# Nanobody variants against endodeoxyribonuclease RusA

Target, endodeoxyribonuclease RusA: MKIVLNGVPPSLNRFAGRKNTWKYRDAKKQWSDAVYMACMAQRPYETLEKAMVRIDYYFPDRRRRDADNYAGKFLHDGLAHAKVIQDDDFAHLCTAVHGHVDRDNPRTEITVMRMVQE

Starting nanobody (both chains numbered sequentially, without an antibody scheme): EVQLVESGGGLVQPGGSLTLSCAASGFSVSTSIMAWYRQAPGKKRELVAGIVSALITAYMDSVKGRFTISRDNAKNSVYLQMNSLRAEDTAVYYCAANPGGGEDYDGFFKYWGQGTLVTVSS

Here is the predicted structure of the unmutated complex.
């Protein structure tokens, strides 16, 4: 399964401090709901008990960004909510996040694959 | 009072086009998640298309490239442009809304229209 969203989620450091709680909840819901809708449009699918999720961010500029602020929390929540993955904890999810630059088409690509158990 | 009123359904030949409209009242479409669902006789209701802010327009695979969801914030309305219609597109089409606000709802879409019938037949 592959999902493409316009733009990139805000850096988590944008929500540091007490005054940003409302903005954090709004951003979480918006991005999680976008993932949910993208998944629902690709039904039917089986819920993956163990999944590998690759997230590719395409940033609009080369500004320095710390990977810890782009770990994909909102996106994993959406995948779990849509039941593409069973849960977003370490027992059910292996995840990788990659940063790129694309000034003309900033976007977020999510690739979900079944994790082969050996 | 929240209302969703669909219109634009009708009888159309295969390969034809039709535009569905959903007029919303009691909330703003610009800040809501809006979707079109359809239900054919004897089948479960299925998602056709959805729009979540500027982040995504999503389509079921069988309608990609043929259907386009859009909204007009000034008219507080959502549209479904349906091109290259096929017999399997025959269904009652429903507009659905999640008005947002950061609260969890039982079921993803809280508000539904009454539906508009689309029949694709020779």
């Amino acid at each position: 399964m592959k999902i493409v969203l316009n733009g990139v989620p805000p850096s988590l450091n944008r929500f540091a401090g007490r005054k940003n709680t409302w903005k954090y909840r709004d951003a979480k819901k918006q991005w999680s709901d976008a993932v949910y809708m993208a998944c629902m449009a690709q039904r039917p699918y089986e819920t993956l008990e163990k999944a590998m999720v690759r997230i590719d961010y395409y940033f609009p500029d080369r500004r320095r960004r710390d990977a810890d602020n782009y770990a994909g929390k909102f996106l994993h929540d959406g995948l779990a909510h849509a039941k593409v993955i069973q849960d977003d904890d370490f027992a059910h999810l292996c995840t990788a996040v990659h940063g790129h630059v694309d000034r003309d088409n900033p976007r977020t690509e999510i690739t979900v694959m079944r994790m082969v158990q050996e | 009072e929240v209302q969703l009123v669909e219109s634009g359904g009708g009888l159309v030949q295969p390969g034809g086009s039709l535009t569905l409209s959903c007029a919303a009242s009691g909330f703003s479409v610009s800040t809501s998640i809006m979707a079109w669902y359809r239900q054919a006789p004897g089948k479960k209701r299925e998602l056709v298309a959805g729009i979540v802010s500027a982040l995504i327009t999503a389509y079921m695979d069988s309608v990609k490239g043929r259907f386009t969801i859009s909204r007009d914030n000034a008219k507080n309305s959502v549209y479904l442009q349906m091109n290259s219609l096929r017999a399997e597109d025959t269904a009652v089409y429903y507009c659905a809304a999640n008005p947002g606000g950061g609260e969890d709802y039982d079921g993803f879409f809280k508000y539904w229209g009454q539906g508009t019938l689309v029949t694709v037949s020779s």

All structures and binding effects here were computed, and only experiments could confirm them.

## CDR3 and CDR2 along the target helix

The first variant combined G102D and G107N in CDR3, and it outperformed the starting nanobody in silico. Binder position 102 only grazed target K29 as either glycine or aspartate, and position 107 had no persistent contact before or after. The contacts did not explain the gain. Both mutations were kept in the template, the best design so far, on which each new variant was built.

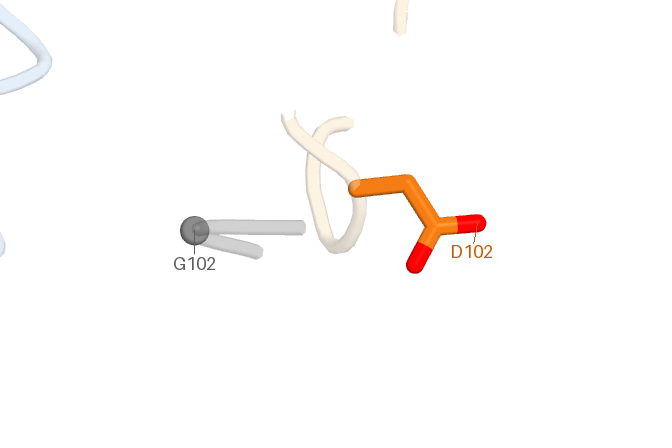
G102D with the old binder laid onto the new pose, the old side chain gray and the new one orange; target residues, blue in close-ups, are too distant to be drawn. In every panel, a dashed line is a polar contact in that particular model; the text goes by what most predictions agree on, which may be fewer bonds.

I56L, in CDR2, ranked higher than the template. Leucine kept the isoleucine's contacts with target L5, A34 and A38 and also reached M37. The two side chains are the same size but branch differently, so leucine probably fitted this nonpolar patch better with the loop as it then lay. L56 was carried forward.

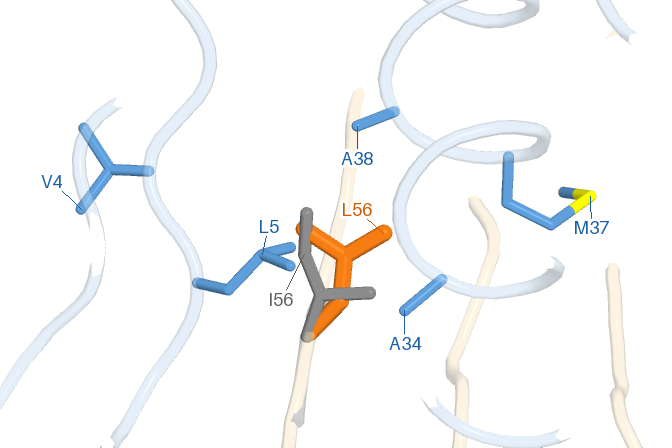
I56L beside target V4, L5, A34, M37 and A38.

Pairing the reversal L56I with P99V in CDR3 gave a variant that ranked far lower. Binder I56 shifted toward target Q30 and W31, keeping A34 but leaving L5, M37 and A38. Binder A58 picked up the latter two, while A54 and L55 lost their backbone hydrogen bonds to target N6. Position 99 never held a contact, so any effect of removing the rigid proline was presumably indirect.

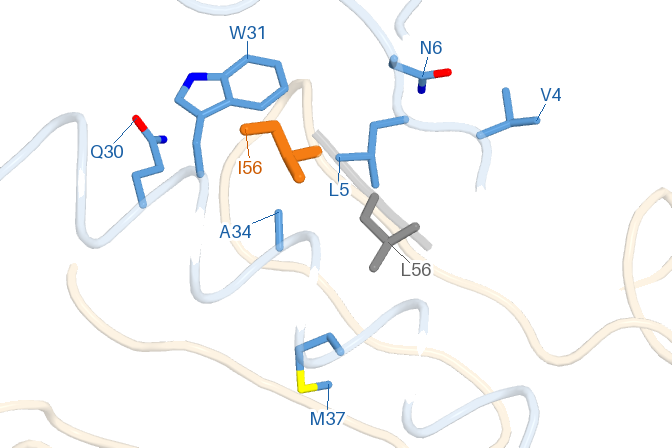
L56I among target L5, N6, Q30, W31, A34 and M37.

## CDR1 and the aromatic residues

I33N in CDR1, with Y105T and F109G in CDR3, was predicted to weaken binding. Binder Y105 had rested against target Y36 and H81 and formed hydrogen bonds with D33 and Y36; threonine kept none of this. Binder N33 bonded to target D33, but positions 33 and 109 both let go of M37. Lost nonpolar coverage was a likely cause, though no single mutation could be blamed.

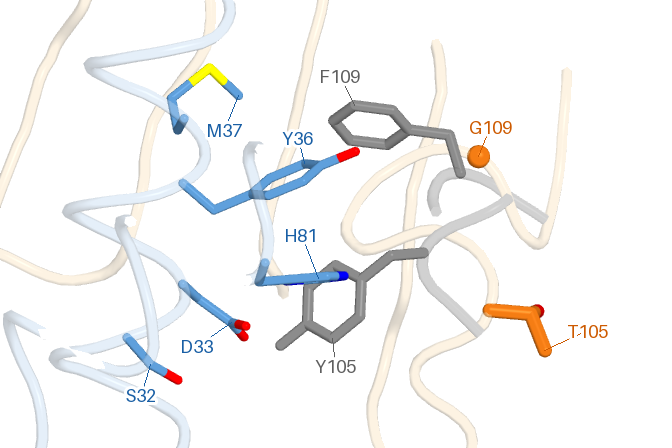
Y105T and F109G with target S32, D33, Y36, M37 and H81.

A variant carrying A58G and Y59F in CDR2 and F108P in CDR3 underperformed badly in silico. It could not be placed reliably on the target, so its contacts were unknown. In the template, F108 lay against target D33, Y36 and M37, whereas binder A58 and Y59 made only glancing contact. Proline removes the aromatic ring and constrains the backbone, making it a plausible but unproven cause.

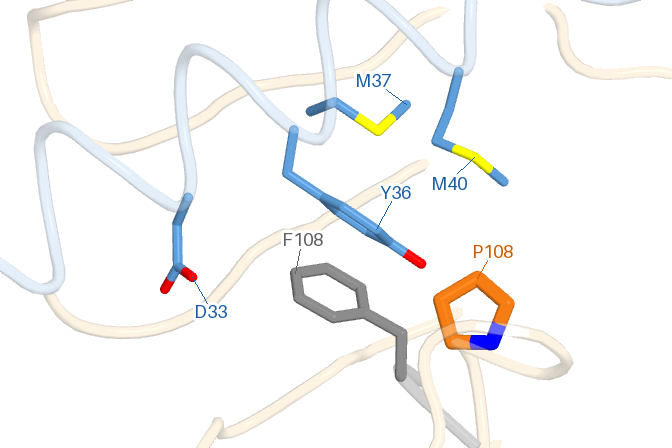
F108P with target D33, Y36, M37 and M40.

The CDR1 pair I33V and A35F ranked far below the template. The shorter V33 kept target D33 but lost M37, which binder F35 now contacted. Binder F108 and F109 both lost M37, and S53 lost a hydrogen bond to target Q30. The added ring may have crowded out the side chains already gathered around the methionine.

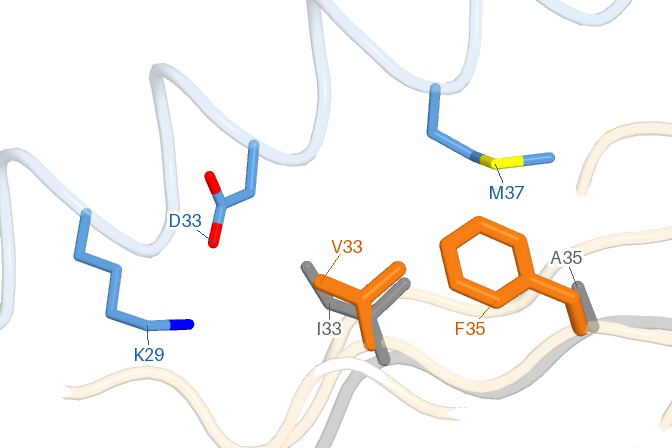
I33V and A35F near target K29, D33 and M37.

## The CDR2 tip and CDR3 position 100

L56I together with G100R was predicted to weaken binding greatly. Binder G100 had skimmed target K29, and arginine found no lasting partner. As in the P99V variant, binder I56 left target L5 and settled against Q30, W31 and A34, while binder A54 and L55 lost their bonds to N6. The repetition suggested that isoleucine next to L55 held CDR2 poorly against the target strand.

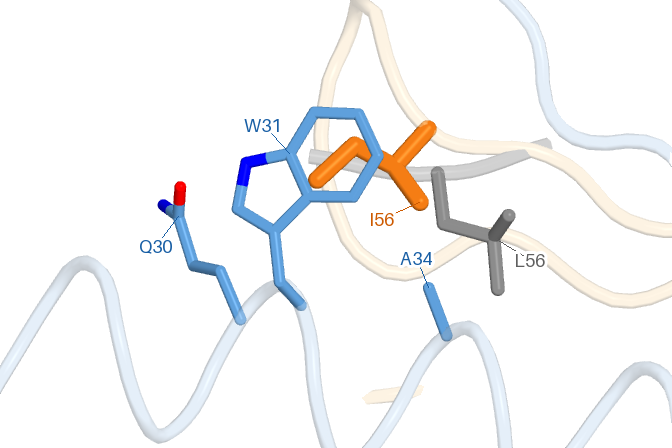
L56I with target Q30, W31 and A34, the old binder laid onto the new pose.

With I33M, L55T and L56W, the nanobody ranked much lower, and no dependable complex was modelled. The original residues had covered target L5 and much of the helix face from Q30 to A38, with binder L55 also bonding backbone to backbone with N6. Tryptophan may have been too bulky at 56, but its effect could not be separated from the others.

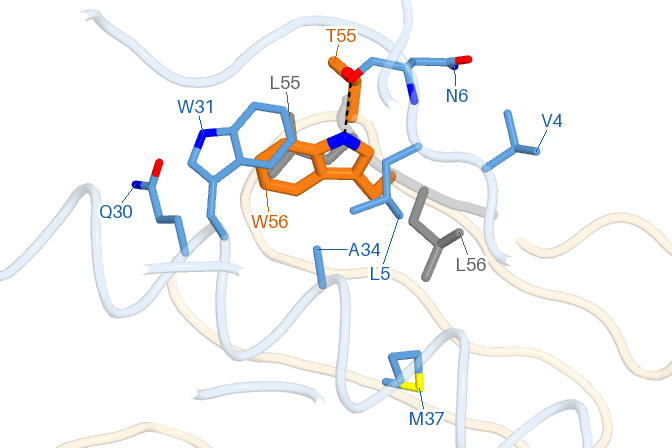
L56W and L55T with target L5, N6, Q30, W31, A34 and M37.

G100N alone ranked about level with the template and was not adopted. Asparagine, like glycine, just brushed target K29. Hydrogen bonds from binder S53 to target Q30 and from binder D102 to K29 disappeared, so these apparently counted for little in this setting.

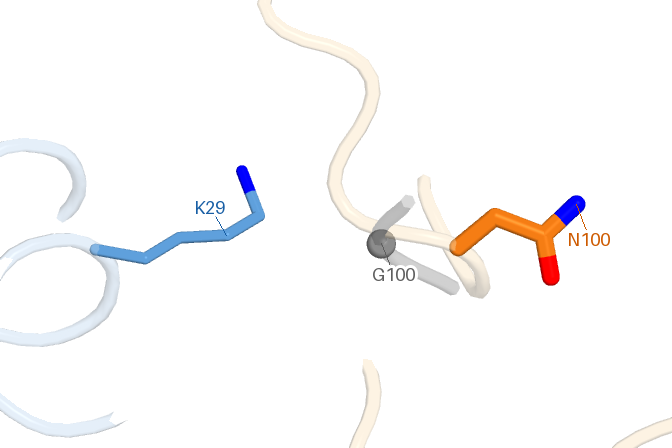
G100N beside target K29.

The combination of L55G, L56I and G100N outperformed the template in silico and replaced it. Binder G55 retained a backbone hydrogen bond to target N6. Binder I56 took over Q30 and W31, previously covered by L55, while still holding L5 and A34. Binder V52 traded target M37 for Q30 and D33, and S53 gained a backbone bond to Q30. Binder A54 lost N6, L47 lost M40, and N100 had no stable contact. Glycine probably let the loop settle so that isoleucine could reach both strand and helix.

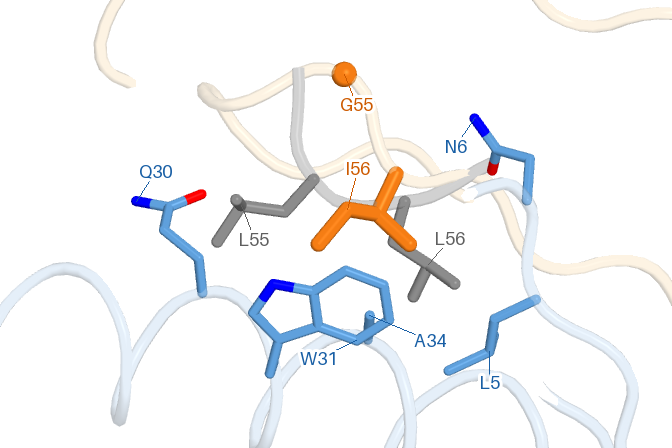
L56I and L55G with target L5, N6, Q30, W31 and A34, the old binder laid onto the new pose.

G55L, made alone on this new template, ranked far lower. The restored leucine made no sustained contact, and the position's bond to target N6 was gone. Binder S53 and A54 lost backbone bonds to Q30, and I56 lost L5; regained contacts with target M37 and M40 did not compensate. This isolated the value of glycine beside I56, probably a matter of its small size or backbone freedom.

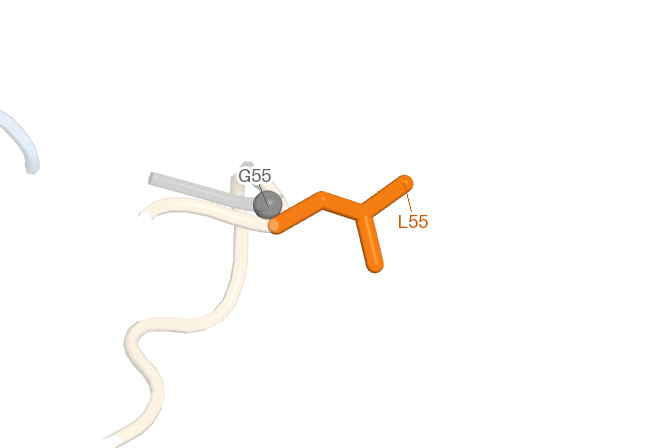
G55L, with no target residue near enough to be drawn.

## The helix face and the neighbouring strand

Introducing I33K, V52S and E103Y, one in each CDR, sharply weakened predicted binding. Binder K33 formed a salt bridge with target D33, S52 bonded to Q30, and Y103 bonded to the backbone of R25 and K29. However, K33 also sat near the like-charged K29, the nonpolar contacts of binder I33 and V52 vanished, and G55 lost target N6. The new polar bonds apparently could not repay those costs.

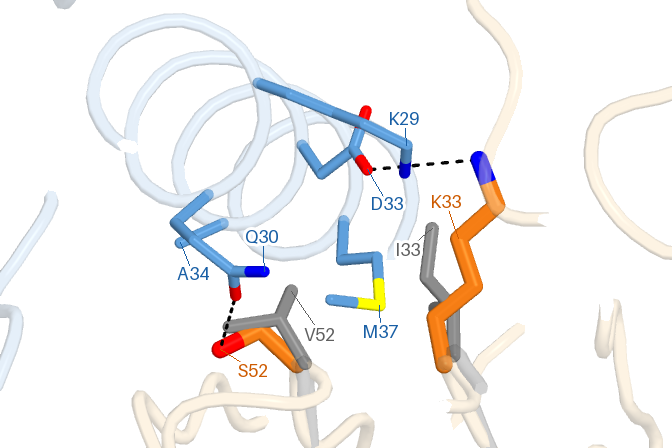
V52S and I33K facing target K29, Q30, D33, A34 and M37.

G55V with Y59Q, both in CDR2, underperformed by a wide margin in silico. No trustworthy binding arrangement emerged. Binder Y59 had been only at the fringe of target A41, whereas G55 had bonded to N6. Valine restricts the backbone, so trouble at 55 would agree with the G55L result, although Y59Q may have contributed.

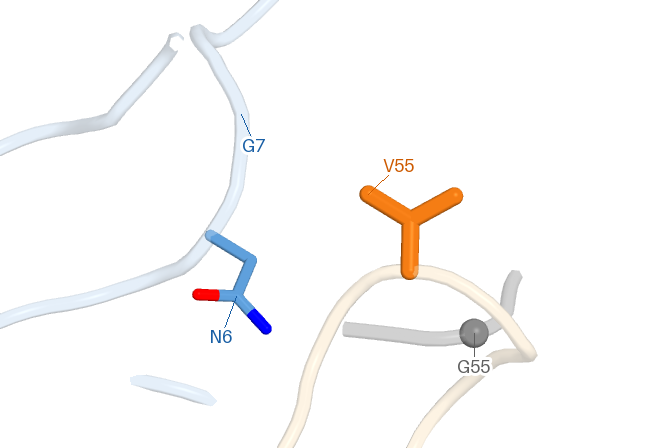
G55V near target N6 and G7.

The variant with I51T in CDR2 and F109Y in CDR3 ranked much lower. Position 51 stayed marginal to target M37, and Y109 kept only a trace of the phenylalanine's contact with it. Binder I33 also lost M37, F108 lost D33, and D61 lost Q42. Hydroxyl groups may have been unwelcome around the nonpolar methionine, or threonine may have supported CDR2 less well.

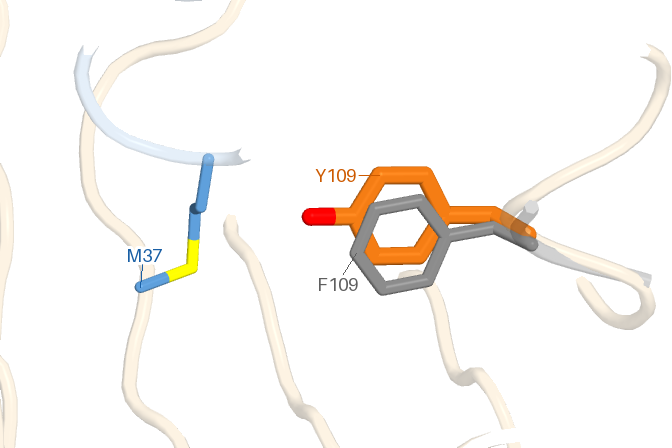
F109Y beside target M37.

I56V was predicted to weaken binding. Valine still met target L5, W31 and A34 but no longer reached Q30, and binder framework residue D61 lost target Q42. Valine branches like isoleucine but is one carbon smaller, which suggested that this site needed the extra volume.

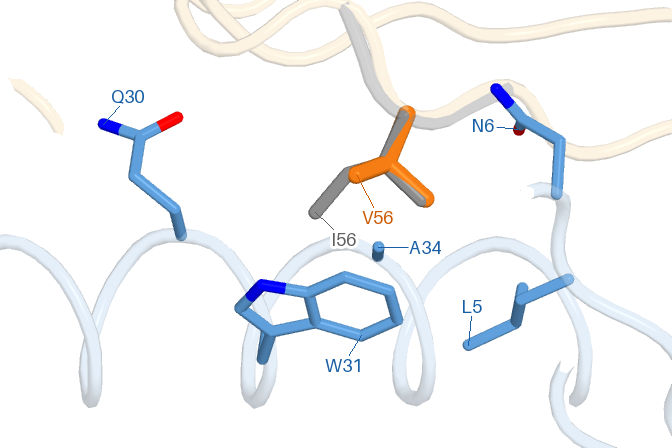
I56V among target L5, N6, Q30, W31 and A34.

S53L and G55N together placed the nanobody far lower in the ranking. Binder S53 had hydrogen-bonded to target Q30 through both backbone and side chain, while leucine, which lacks a hydroxyl, hardly reached it. Binder N55 preserved the backbone bond to N6. The lost Q30 bonds offered the simplest explanation, though replacing the glycine may have carried its own cost.

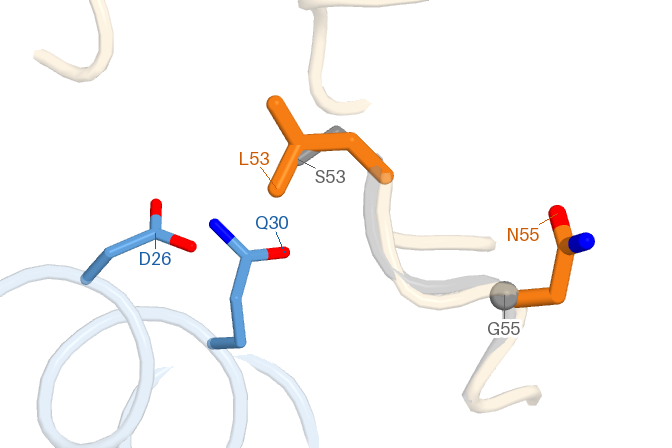
S53L and G55N near target D26 and Q30.

I56L combined with F108Y underperformed in silico. Binder Y108 stayed against target Y36 and now hydrogen-bonded to D33. Binder L56 kept the helix contacts but lost L5, and both G55 and T57 lost their bonds to target N6. Leucine had helped when its neighbour was L55, so the preference at 56 seemed to depend on that neighbour, although F108Y was not tested alone.

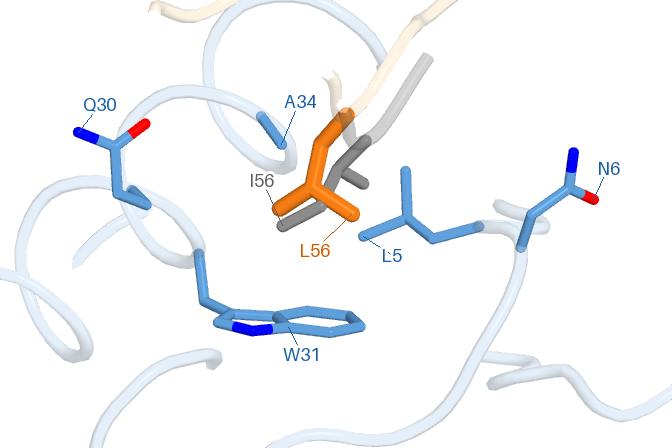
I56L with target L5, N6, Q30, W31 and A34.

Adding two aspartates, T31D in CDR1 and A54D in CDR2, lowered the ranking. Position 31 remained without a regular partner. Binder D54 kept the alanine's contact and backbone bond with target Q30 but brought a negative charge close to target D26. Repulsion between the two carboxylates was the likely penalty.

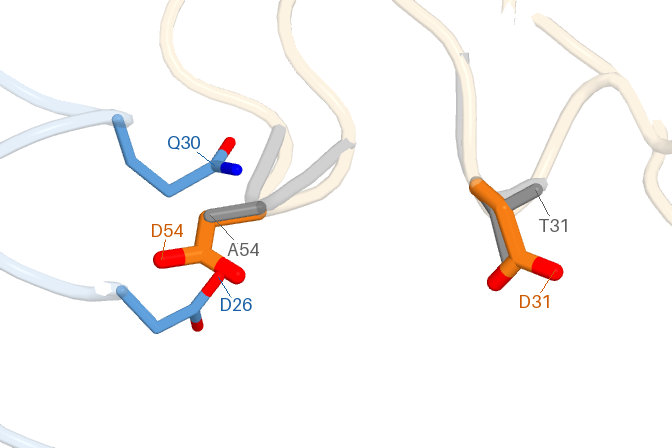
A54D and T31D with target D26 and Q30.

For I33H with I56Y, predicted binding was far weaker. Binder H33 bonded to target D33 but gave up M37, while Y56 bonded to W31 but gave up L5 and A34. Binder G55 lost N6, and E103 came near the like-charged D33. Exchanging aliphatic side chains for hydrogen-bonding ones again appeared to be a poor trade.

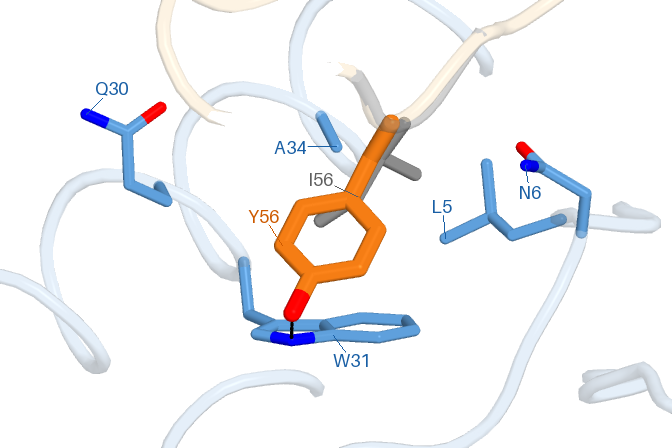
I56Y among target L5, N6, Q30, W31 and A34.

## The whole interface

The best design was the template established by L55G, L56I and G100N, and it ranked far higher than the start. With position 56 back at isoleucine, its net mutations were L55G, G100N, G102D and G107N.

Final nanobody: EVQLVESGGGLVQPGGSLTLSCAASGFSVSTSIMAWYRQAPGKKRELVAGIVSAGITAYMDSVKGRFTISRDNAKNSVYLQMNSLRAEDTAVYYCAANPNGDEDYDNFFKYWGQGTLVTVSS

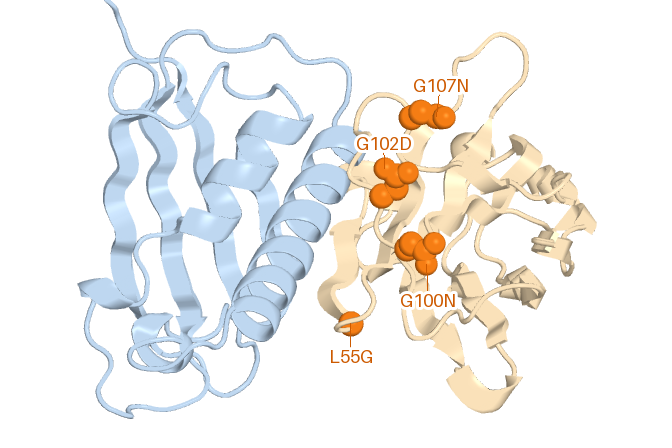
The final complex, with the target pale blue, the binder pale orange and the side chains that differ from the start as orange spheres.

The predictions favored a CDR2 that held the target's strand and helix at once. Binder G55 and T57 hydrogen-bonded to target N6, S53 and A54 bonded to Q30, and I56 spanned L5, Q30, W31 and A34. Single mutations gave the clearest support to glycine at 55 and, beside it, isoleucine over valine at 56.

Along the helix, the favored binder had aliphatic I33 and V52 and aromatic F108 and F109 over target D33, A34, Y36 and M37, with Y105 against Y36 and H81. Evidence for these came from combined mutations and was less specific. Binder framework residues L47, M60 and D61 extended the interface to target A41 and Q42, and binder D106 formed a salt bridge with K83, but none of these was varied.

The predictions argued against adding a side chain at 55 next to I56, placing large rings at 35 or 56, and putting like charges near target D26 or K29. They also disfavored new polar bonds gained at the expense of the nonpolar contacts around target L5, A34 and M37.